A binder for this site must suit oily and polar groups at close quarters. The target, a DUF3305 domain-containing protein from Paracoccaceae, presents a helical stretch in which V127, L128, F135 and L138 lie beside H131 and the charged E134, with the chain's N-terminal segment nearby.

All structures and binding effects described here are computed predictions, not measurements.

Target sequence: MSAHPPIPVAVIARSWPPATKWGARVLQPALLMMPAPPLPPRSLMSRSESGVETWFMGVHQLQLHPGDAANLRANLAMSPPSLWVSLSHAEDPEKAELHLVTADPFEGEAMATDPGLRVERLPMPEVLIAHIAEFAALFPEEERFLKKRRSGIEAEDPSLSAPRILPGGHRPGQRRTEAEVAKLTPAGLPRSQRVQR

Starting nanobody: DVQLVESGGGVVQPGGSLRLSCVASGYTIRGDTLGWYRQAPGKEREKVAHILPNGGTAYADSAKGRFTISRDESKNTVYLQMNSLRPEDTAAYYCRAISLYRAAEYWGQGTLVTVSS

Computed backbone of the complex, before any changes:
Amino acid sequence: MSAHPPIPVAVIARSWPPATKWGARVLQPALLMMPAPPLPPRSLMSRSESGVETWFMGVHQLQLHPGDAANLRANLAMSPPSLWVSLSHAEDPEKAELHLVTADPFEGEAMATDPGLRVERLPMPEVLIAHIAEFAALFPEEERFLKKRRSGIEAEDPSLSAPRILPGGHRPGQRRTEAEVAKLTPAGLPRSQRVQR
Amino acid sequence: DVQLVESGGGVVQPGGSLRLSCVASGYTIRGDTLGWYRQAPGKEREKVAHILPNGGTAYADSAKGRFTISRDESKNTVYLQMNSLRPEDTAAYYCRAISLYRAAEYWGQGTLVTVSS
Repeated sequence: MSAHPPIPVAVIARSWPPATKWGARVLQPALLMMPAPPLPPRSLMSRSESGVETWFMGVHQLQLHPGDAANLRANLAMSPPSLWVSLSHAEDPEKAELHLVTADPFEGEAMATDPGLRVERLPMPEVLIAHIAEFAALFPEEERFLKKRRSGIEAEDPSLSAPRILPGGHRPGQRRTEAEVAKLTPAGLPRSQRVQR
Repeated sequence: DVQLVESGGGVVQPGGSLRLSCVASGYTIRGDTLGWYRQAPGKEREKVAHILPNGGTAYADSAKGRFTISRDESKNTVYLQMNSLRPEDTAAYYCRAISLYRAAEYWGQGTLVTVSS
């Protein structure tokens, strides 16, 4: 099995008119696109009547590694599954640039503590949710916590064990199966995201 | 336009073999995640097998050791080799493609597999 090829993800950012006429426009990640628009990085796409600017920031080559499978499964269990997007120099439109896109929630939250980065958590595109679910399925979760569960010490079970998705039929220690994850094939892309102009 | 067309279904005795094919037209499957699903009468559609762009494969527990998914990009085709077939494998079989480049998901129309004596 060869390394997974990088996945191109386009980042769209917005800026608003400054509160004062000598204030700076700050770019903020706003949405993700697949595929990318046919534009150079840092291209102005539109300006609304209220002065809101929409910018194409560029394409990040998202990498998936086998070692990330557990963190990717944690992401897929979120509501909604998300990507963390960071810009550097976001307070200077001349210098602002795409820094990183990650599907790893722990990497994403770590970026949010960096004062040099503007970080946003954005809904993951539906096609990418479906793909990451199949990628994570190649690397099944280890069985290390099942021994503790059988001893009946459920209240002491670590909070970082496999996600506890408890729909009506769910039982203690049961995780979302690969079949149930596969049934999460893409639903609920925001309608505004599907109507790209 | 984009189509996925399955073939190779039919009636086979228990213990027999079938090879399903899914030919894509209107685009290339290079870089796609490809899979086979099935739906038996009165049941929900379930995953059988899938193959990722890195060559990684995964199978449902009911298919492991009996079924093999493969792809041939030169023929724009994904295959499911089904061996040691059982009556419970009787279903309509569907091909699925998840295309990251096109940001789209495609399904075929299905091919019927019947395993009976």

Numbering runs sequentially along each chain and follows no antibody scheme. Each step makes one or more swaps in the template, the best design so far, and is compared with it.

Step 1 is A103G, in the binder's CDR3, where alanine packs against target M34. The calculation favors the swap, and it enters the template. Glycine only grazes target M34, P35 and V127, so the gain may come from relieved crowding or a freer backbone.

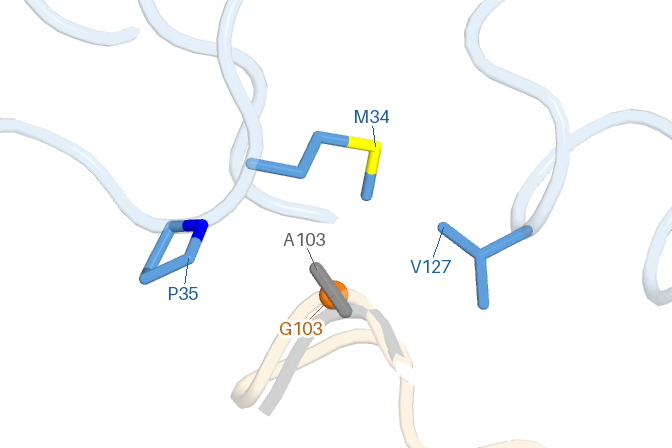
A103G beside target M34, P35 and V127, with the old side chain gray, the new one orange and target residues blue. Here and below, any dashes link polar atoms that lie close in one sampled model; the discussion ignores those that don't recur across predictions.

Step 2 combines G56S/S99N. G56 in CDR2 brushes target M1 and L138, while S99 in CDR3 brushes V127. The pair is strongly disfavored, and no reliable pose emerges. Either larger residue could disturb its loop, but their effects cannot be separated.

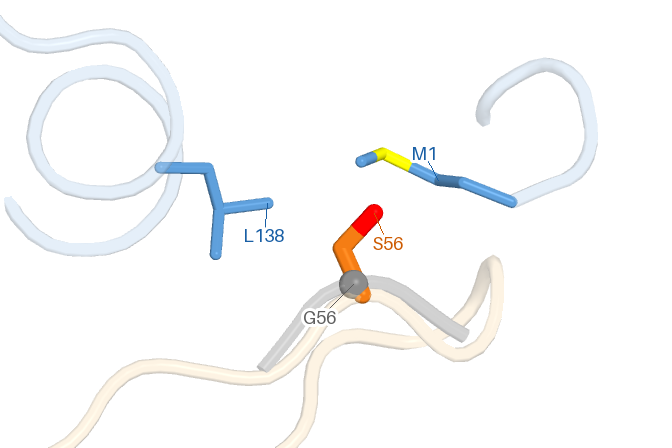
G56S laid onto the earlier pose, near target M1 and L138.

Step 3, G103T, replaces the glycine lying lightly against target M34, P35 and V127. The calculation strongly disfavors it and finds no convincing complex. A branched side chain probably demands room or a backbone shape that this position cannot offer.

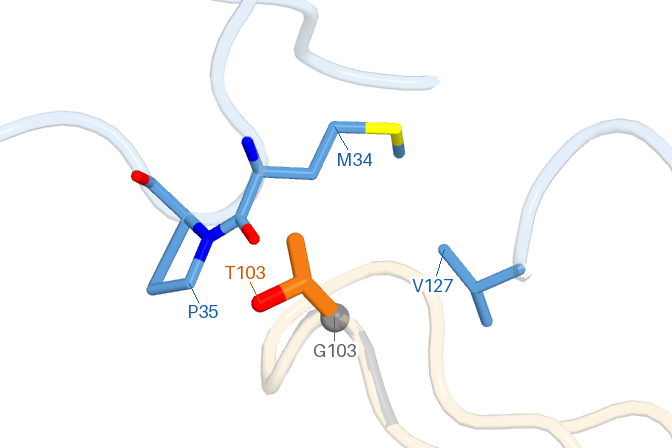
G103T laid onto the earlier pose, with target M34, P35 and V127.

Step 4 is L100Q. This CDR3 leucine rests against target I7, M34, V127, L128 and H131. Glutamine is heavily disfavored, leaving no dependable pose. A likely reason is that its amide would give up water in a largely nonpolar patch.

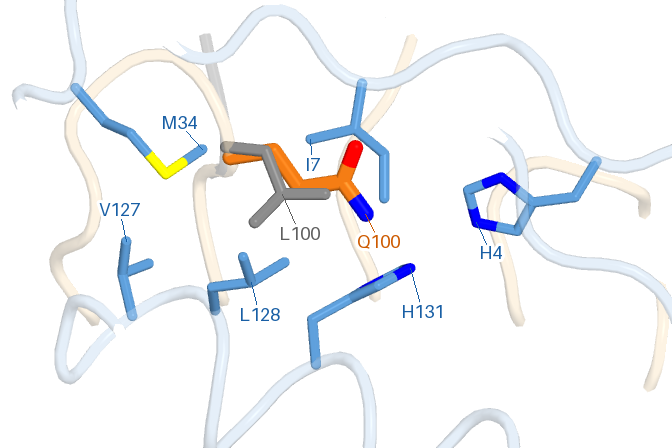
L100Q laid onto the earlier pose, among target I7, M34, V127, L128 and H131.

Step 5 puts an aromatic ring in place of the same leucine, L100Y. This too is strongly disfavored, with the pose unresolved. Tyrosine offers plenty of nonpolar surface, so the patch seems to select for size and shape as well.

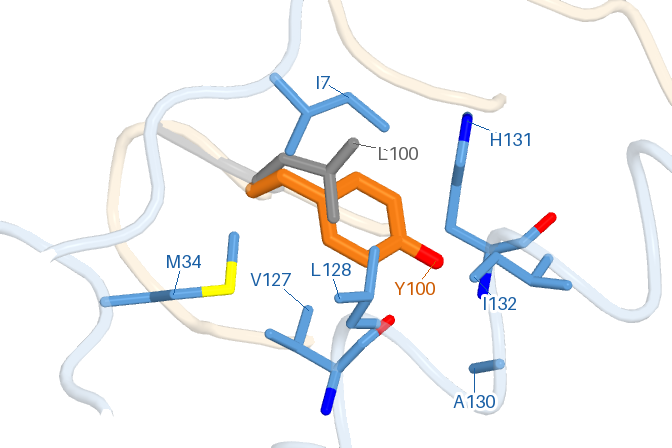
L100Y laid onto the earlier pose, among target I7, M34, V127, L128 and H131.

Step 6, A58N, changes a CDR2 alanine that packs against target L138. It is favored and carried forward. Asparagine hydrogen-bonds to both the side chain and backbone of target E134 and rests on A137. These bonds apparently outweigh the losses: binder H50's bond to that backbone, R96's salt bridge to E134 and I98's contact with H131.

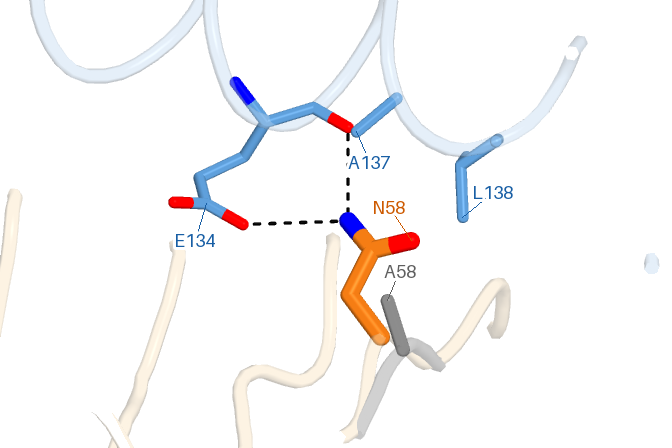
A58N near target E134, A137 and L138, with the old binder laid onto the new pose.

Step 7 is N54Y. In CDR2, N54 lies against target M1 and H4, and its backbone hydrogen-bonds to S2. The calculation disfavors the swap. Tyrosine packs against target H4, P5 and F135, but the pose moves, and the bonds to S2 disappear along with those from binder N58 to E134. New bonds from binder Y37, H50 and N58 seem not to compensate.

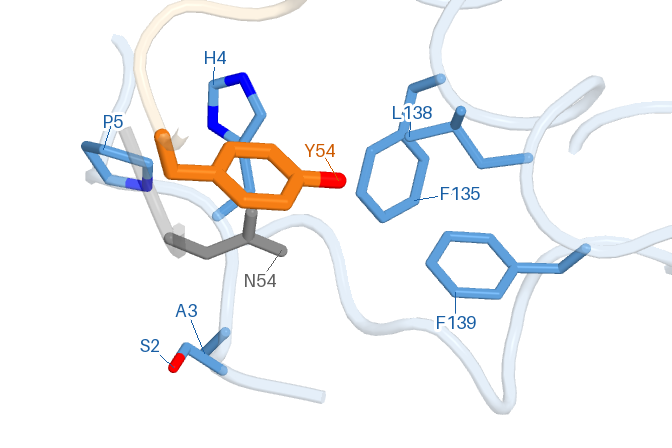
N54Y with target S2, H4, P5 and F135.

Step 8, G103A, restores the starting residue where glycine skims target M34, P35 and V127. It is strongly disfavored. Alanine regains its packing against M34 and the binder shifts, suggesting that even a methyl group can alter how CDR3 sits.

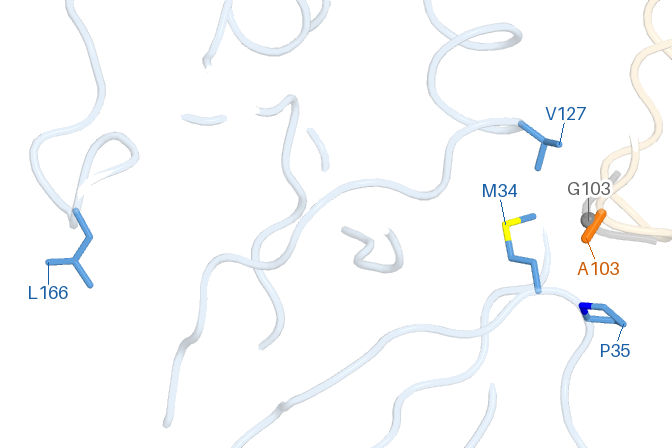
G103A with target M34, P35 and V127.

Step 9 exchanges that same lightly touching glycine for a much larger residue, G103Y. The calculation again comes out strongly against the swap. The ring packs against target M34 and P35, but in a displaced pose, so the added contact probably comes at the expense of the overall fit.

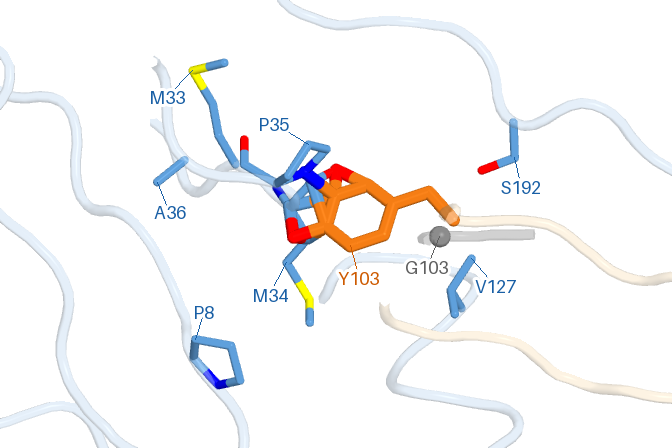
G103Y near target M34, P35 and V127, with the old binder laid onto the new pose.

Step 10 is Y101F. This CDR3 tyrosine hydrogen-bonds to the backbone of target P6 and packs against P8. The calculation is about indifferent, and the template keeps tyrosine. Phenylalanine loses the bond but retains P8 as the pose shifts, implying that the hydroxyl adds little.

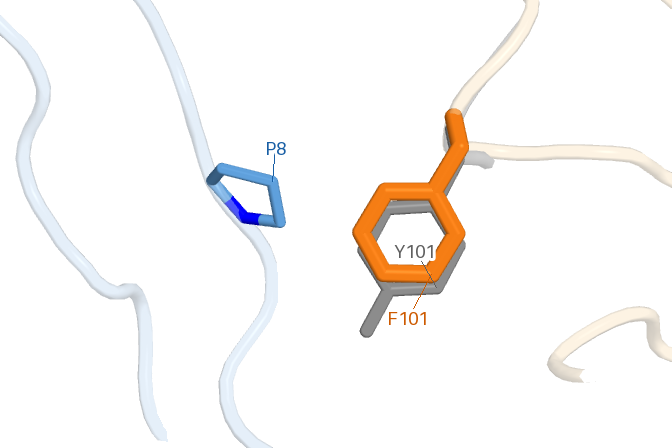
Y101F beside target P8, with the old binder laid onto the new pose.

Step 11, H50G, removes a CDR2 side chain that packs against and hydrogen-bonds to target E134. The result is roughly neutral, and the swap is not retained. Glycine scarcely reaches E134, but binder Y37 now bonds to it, K47 packs against it and I98 meets H131. These gains may offset the losses, which include binder P53's contact with H131 and N58's bond to the E134 backbone.

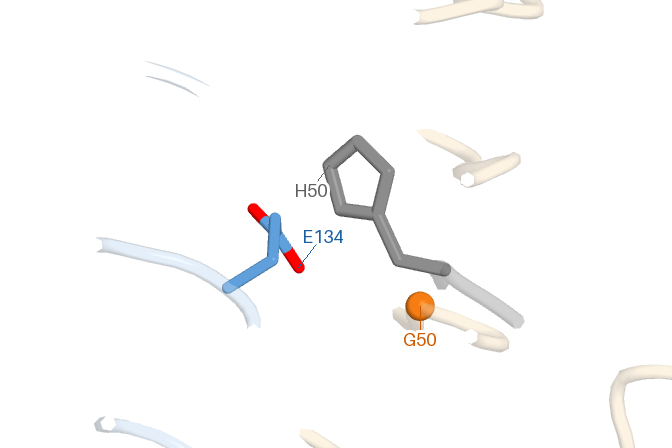
H50G beside target E134.

Step 12 gives the same E134 partner an amide instead, H50N. The calculation favors it, and it joins the template. Asparagine packs and bonds to E134 just as histidine does, so the contacts do not explain the gain. The smaller donor may simply fit more easily.

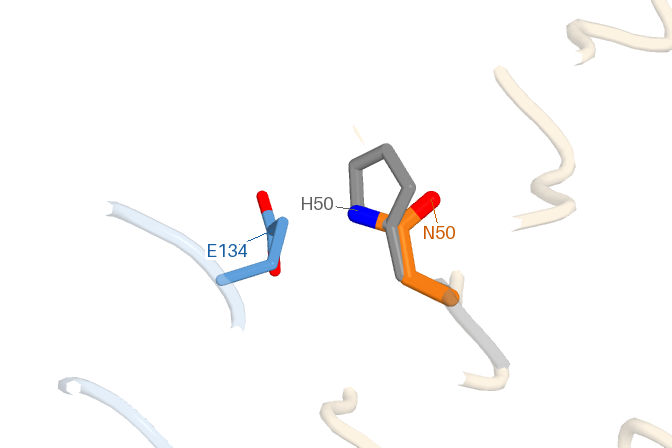
H50N beside target E134.

Step 13 applies G103A to this updated template, whose glycine still grazes target M34, P35 and V127. The swap is disfavored. Alanine meets M34, while binder L52, I98 and Y101 lose their packing against target H131, V127 and P8, respectively. A small addition here seems to loosen the fit elsewhere.

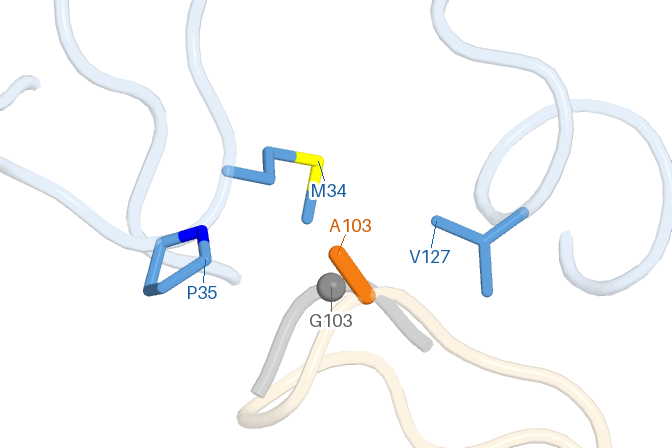
G103A with target M34, P35 and V127.

Step 14 makes two CDR2 swaps, L52G/N58L. L52 lies across target H131, E134, F135 and L138, while N58 bonds to E134 and rests on A137. The pair is strongly disfavored and yields no credible pose. Removing both a broad nonpolar contact and a hydrogen-bonding amide is a plausible cause, though neither swap is tested alone.

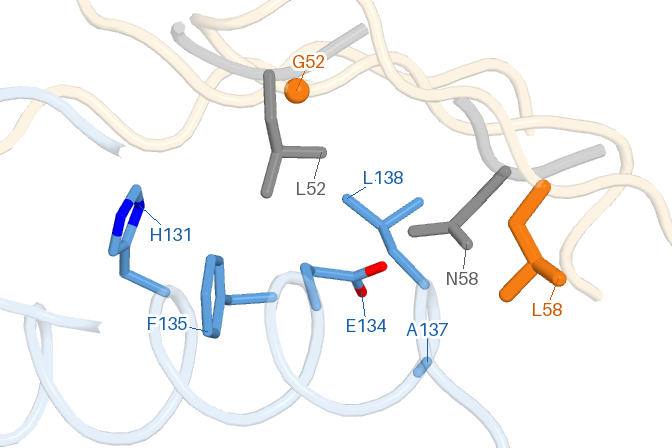
L52G/N58L with target H131, E134, F135, A137 and L138.

Step 15 revisits Y101F, with tyrosine still bonded to the target P6 backbone and resting on P8. It is neither favored nor disfavored, so tyrosine stays. The ring keeps its P8 contact, and the hydroxyl again appears dispensable.

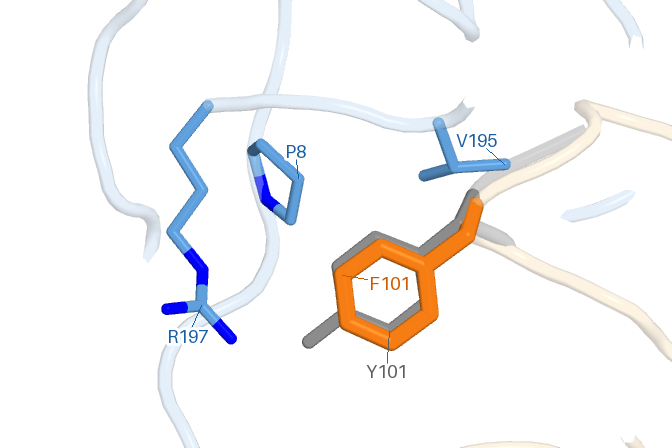
Y101F near target P8, with the old binder laid onto the new pose.

Step 16 pairs T33H/E105L. T33 in CDR1 hydrogen-bonds to target H131, whereas E105 in CDR3 has no lasting target contact. The calculation favors the pair, and both are kept. Histidine preserves the bond and packs against H131 and E134, while leucine just reaches V127. Binder L100 loses contact with M34, V127 and L128. The ring's packing or the removal of a charge could explain the gain, but neither swap can be credited alone.

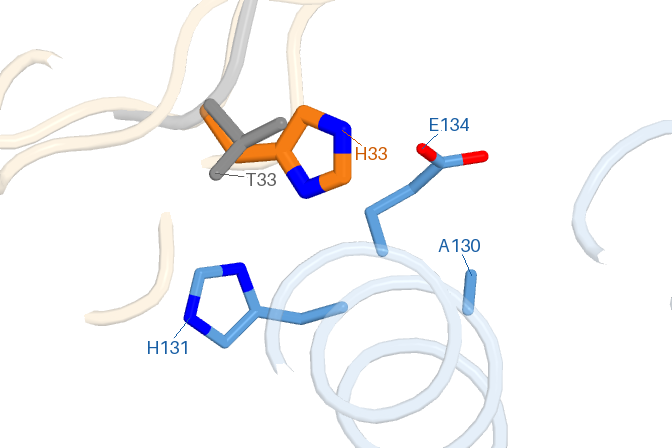
T33H near target A130, H131 and E134, with the old binder laid onto the new pose.

The best design overall carries T33H/H50N/A58N/A103G/E105L. The calculation favors it strongly over the starting nanobody and models its interface with confidence.

Final nanobody: DVQLVESGGGVVQPGGSLRLSCVASGYTIRGDHLGWYRQAPGKEREKVANILPNGGTNYADSAKGRFTISRDESKNTVYLQMNSLRPEDTAAYYCRAISLYRGALYWGQGTLVTVSS

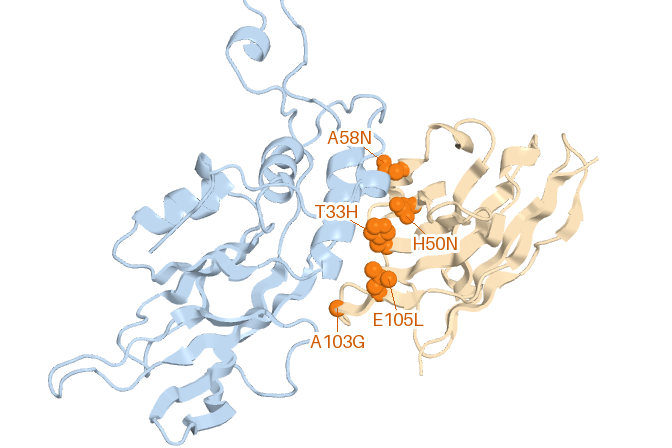
The final complex, with the target pale blue, the binder pale orange and side chains that differ from the start as orange spheres.

The predictions favor a binder that surrounds target E134 with polar partners: asparagines at 50 and 58, and the framework's K47 as a salt bridge. Binder H33 bonds to target H131, with the caveat that it is tested only alongside L105. Nonpolar contacts border this center, with binder L52 reaching target F135 and L138, I98 on V127 and A130, and L100 on I7 and H131. Binder N54 holds the target's N-terminal segment through its backbone.

Position 103 is predicted to do best as glycine, while 101 accepts either tyrosine or phenylalanine. The calculation argues against alanine, threonine or tyrosine at 103, glutamine or tyrosine at 100, tyrosine at 54, and the pairs G56S/S99N and L52G/N58L.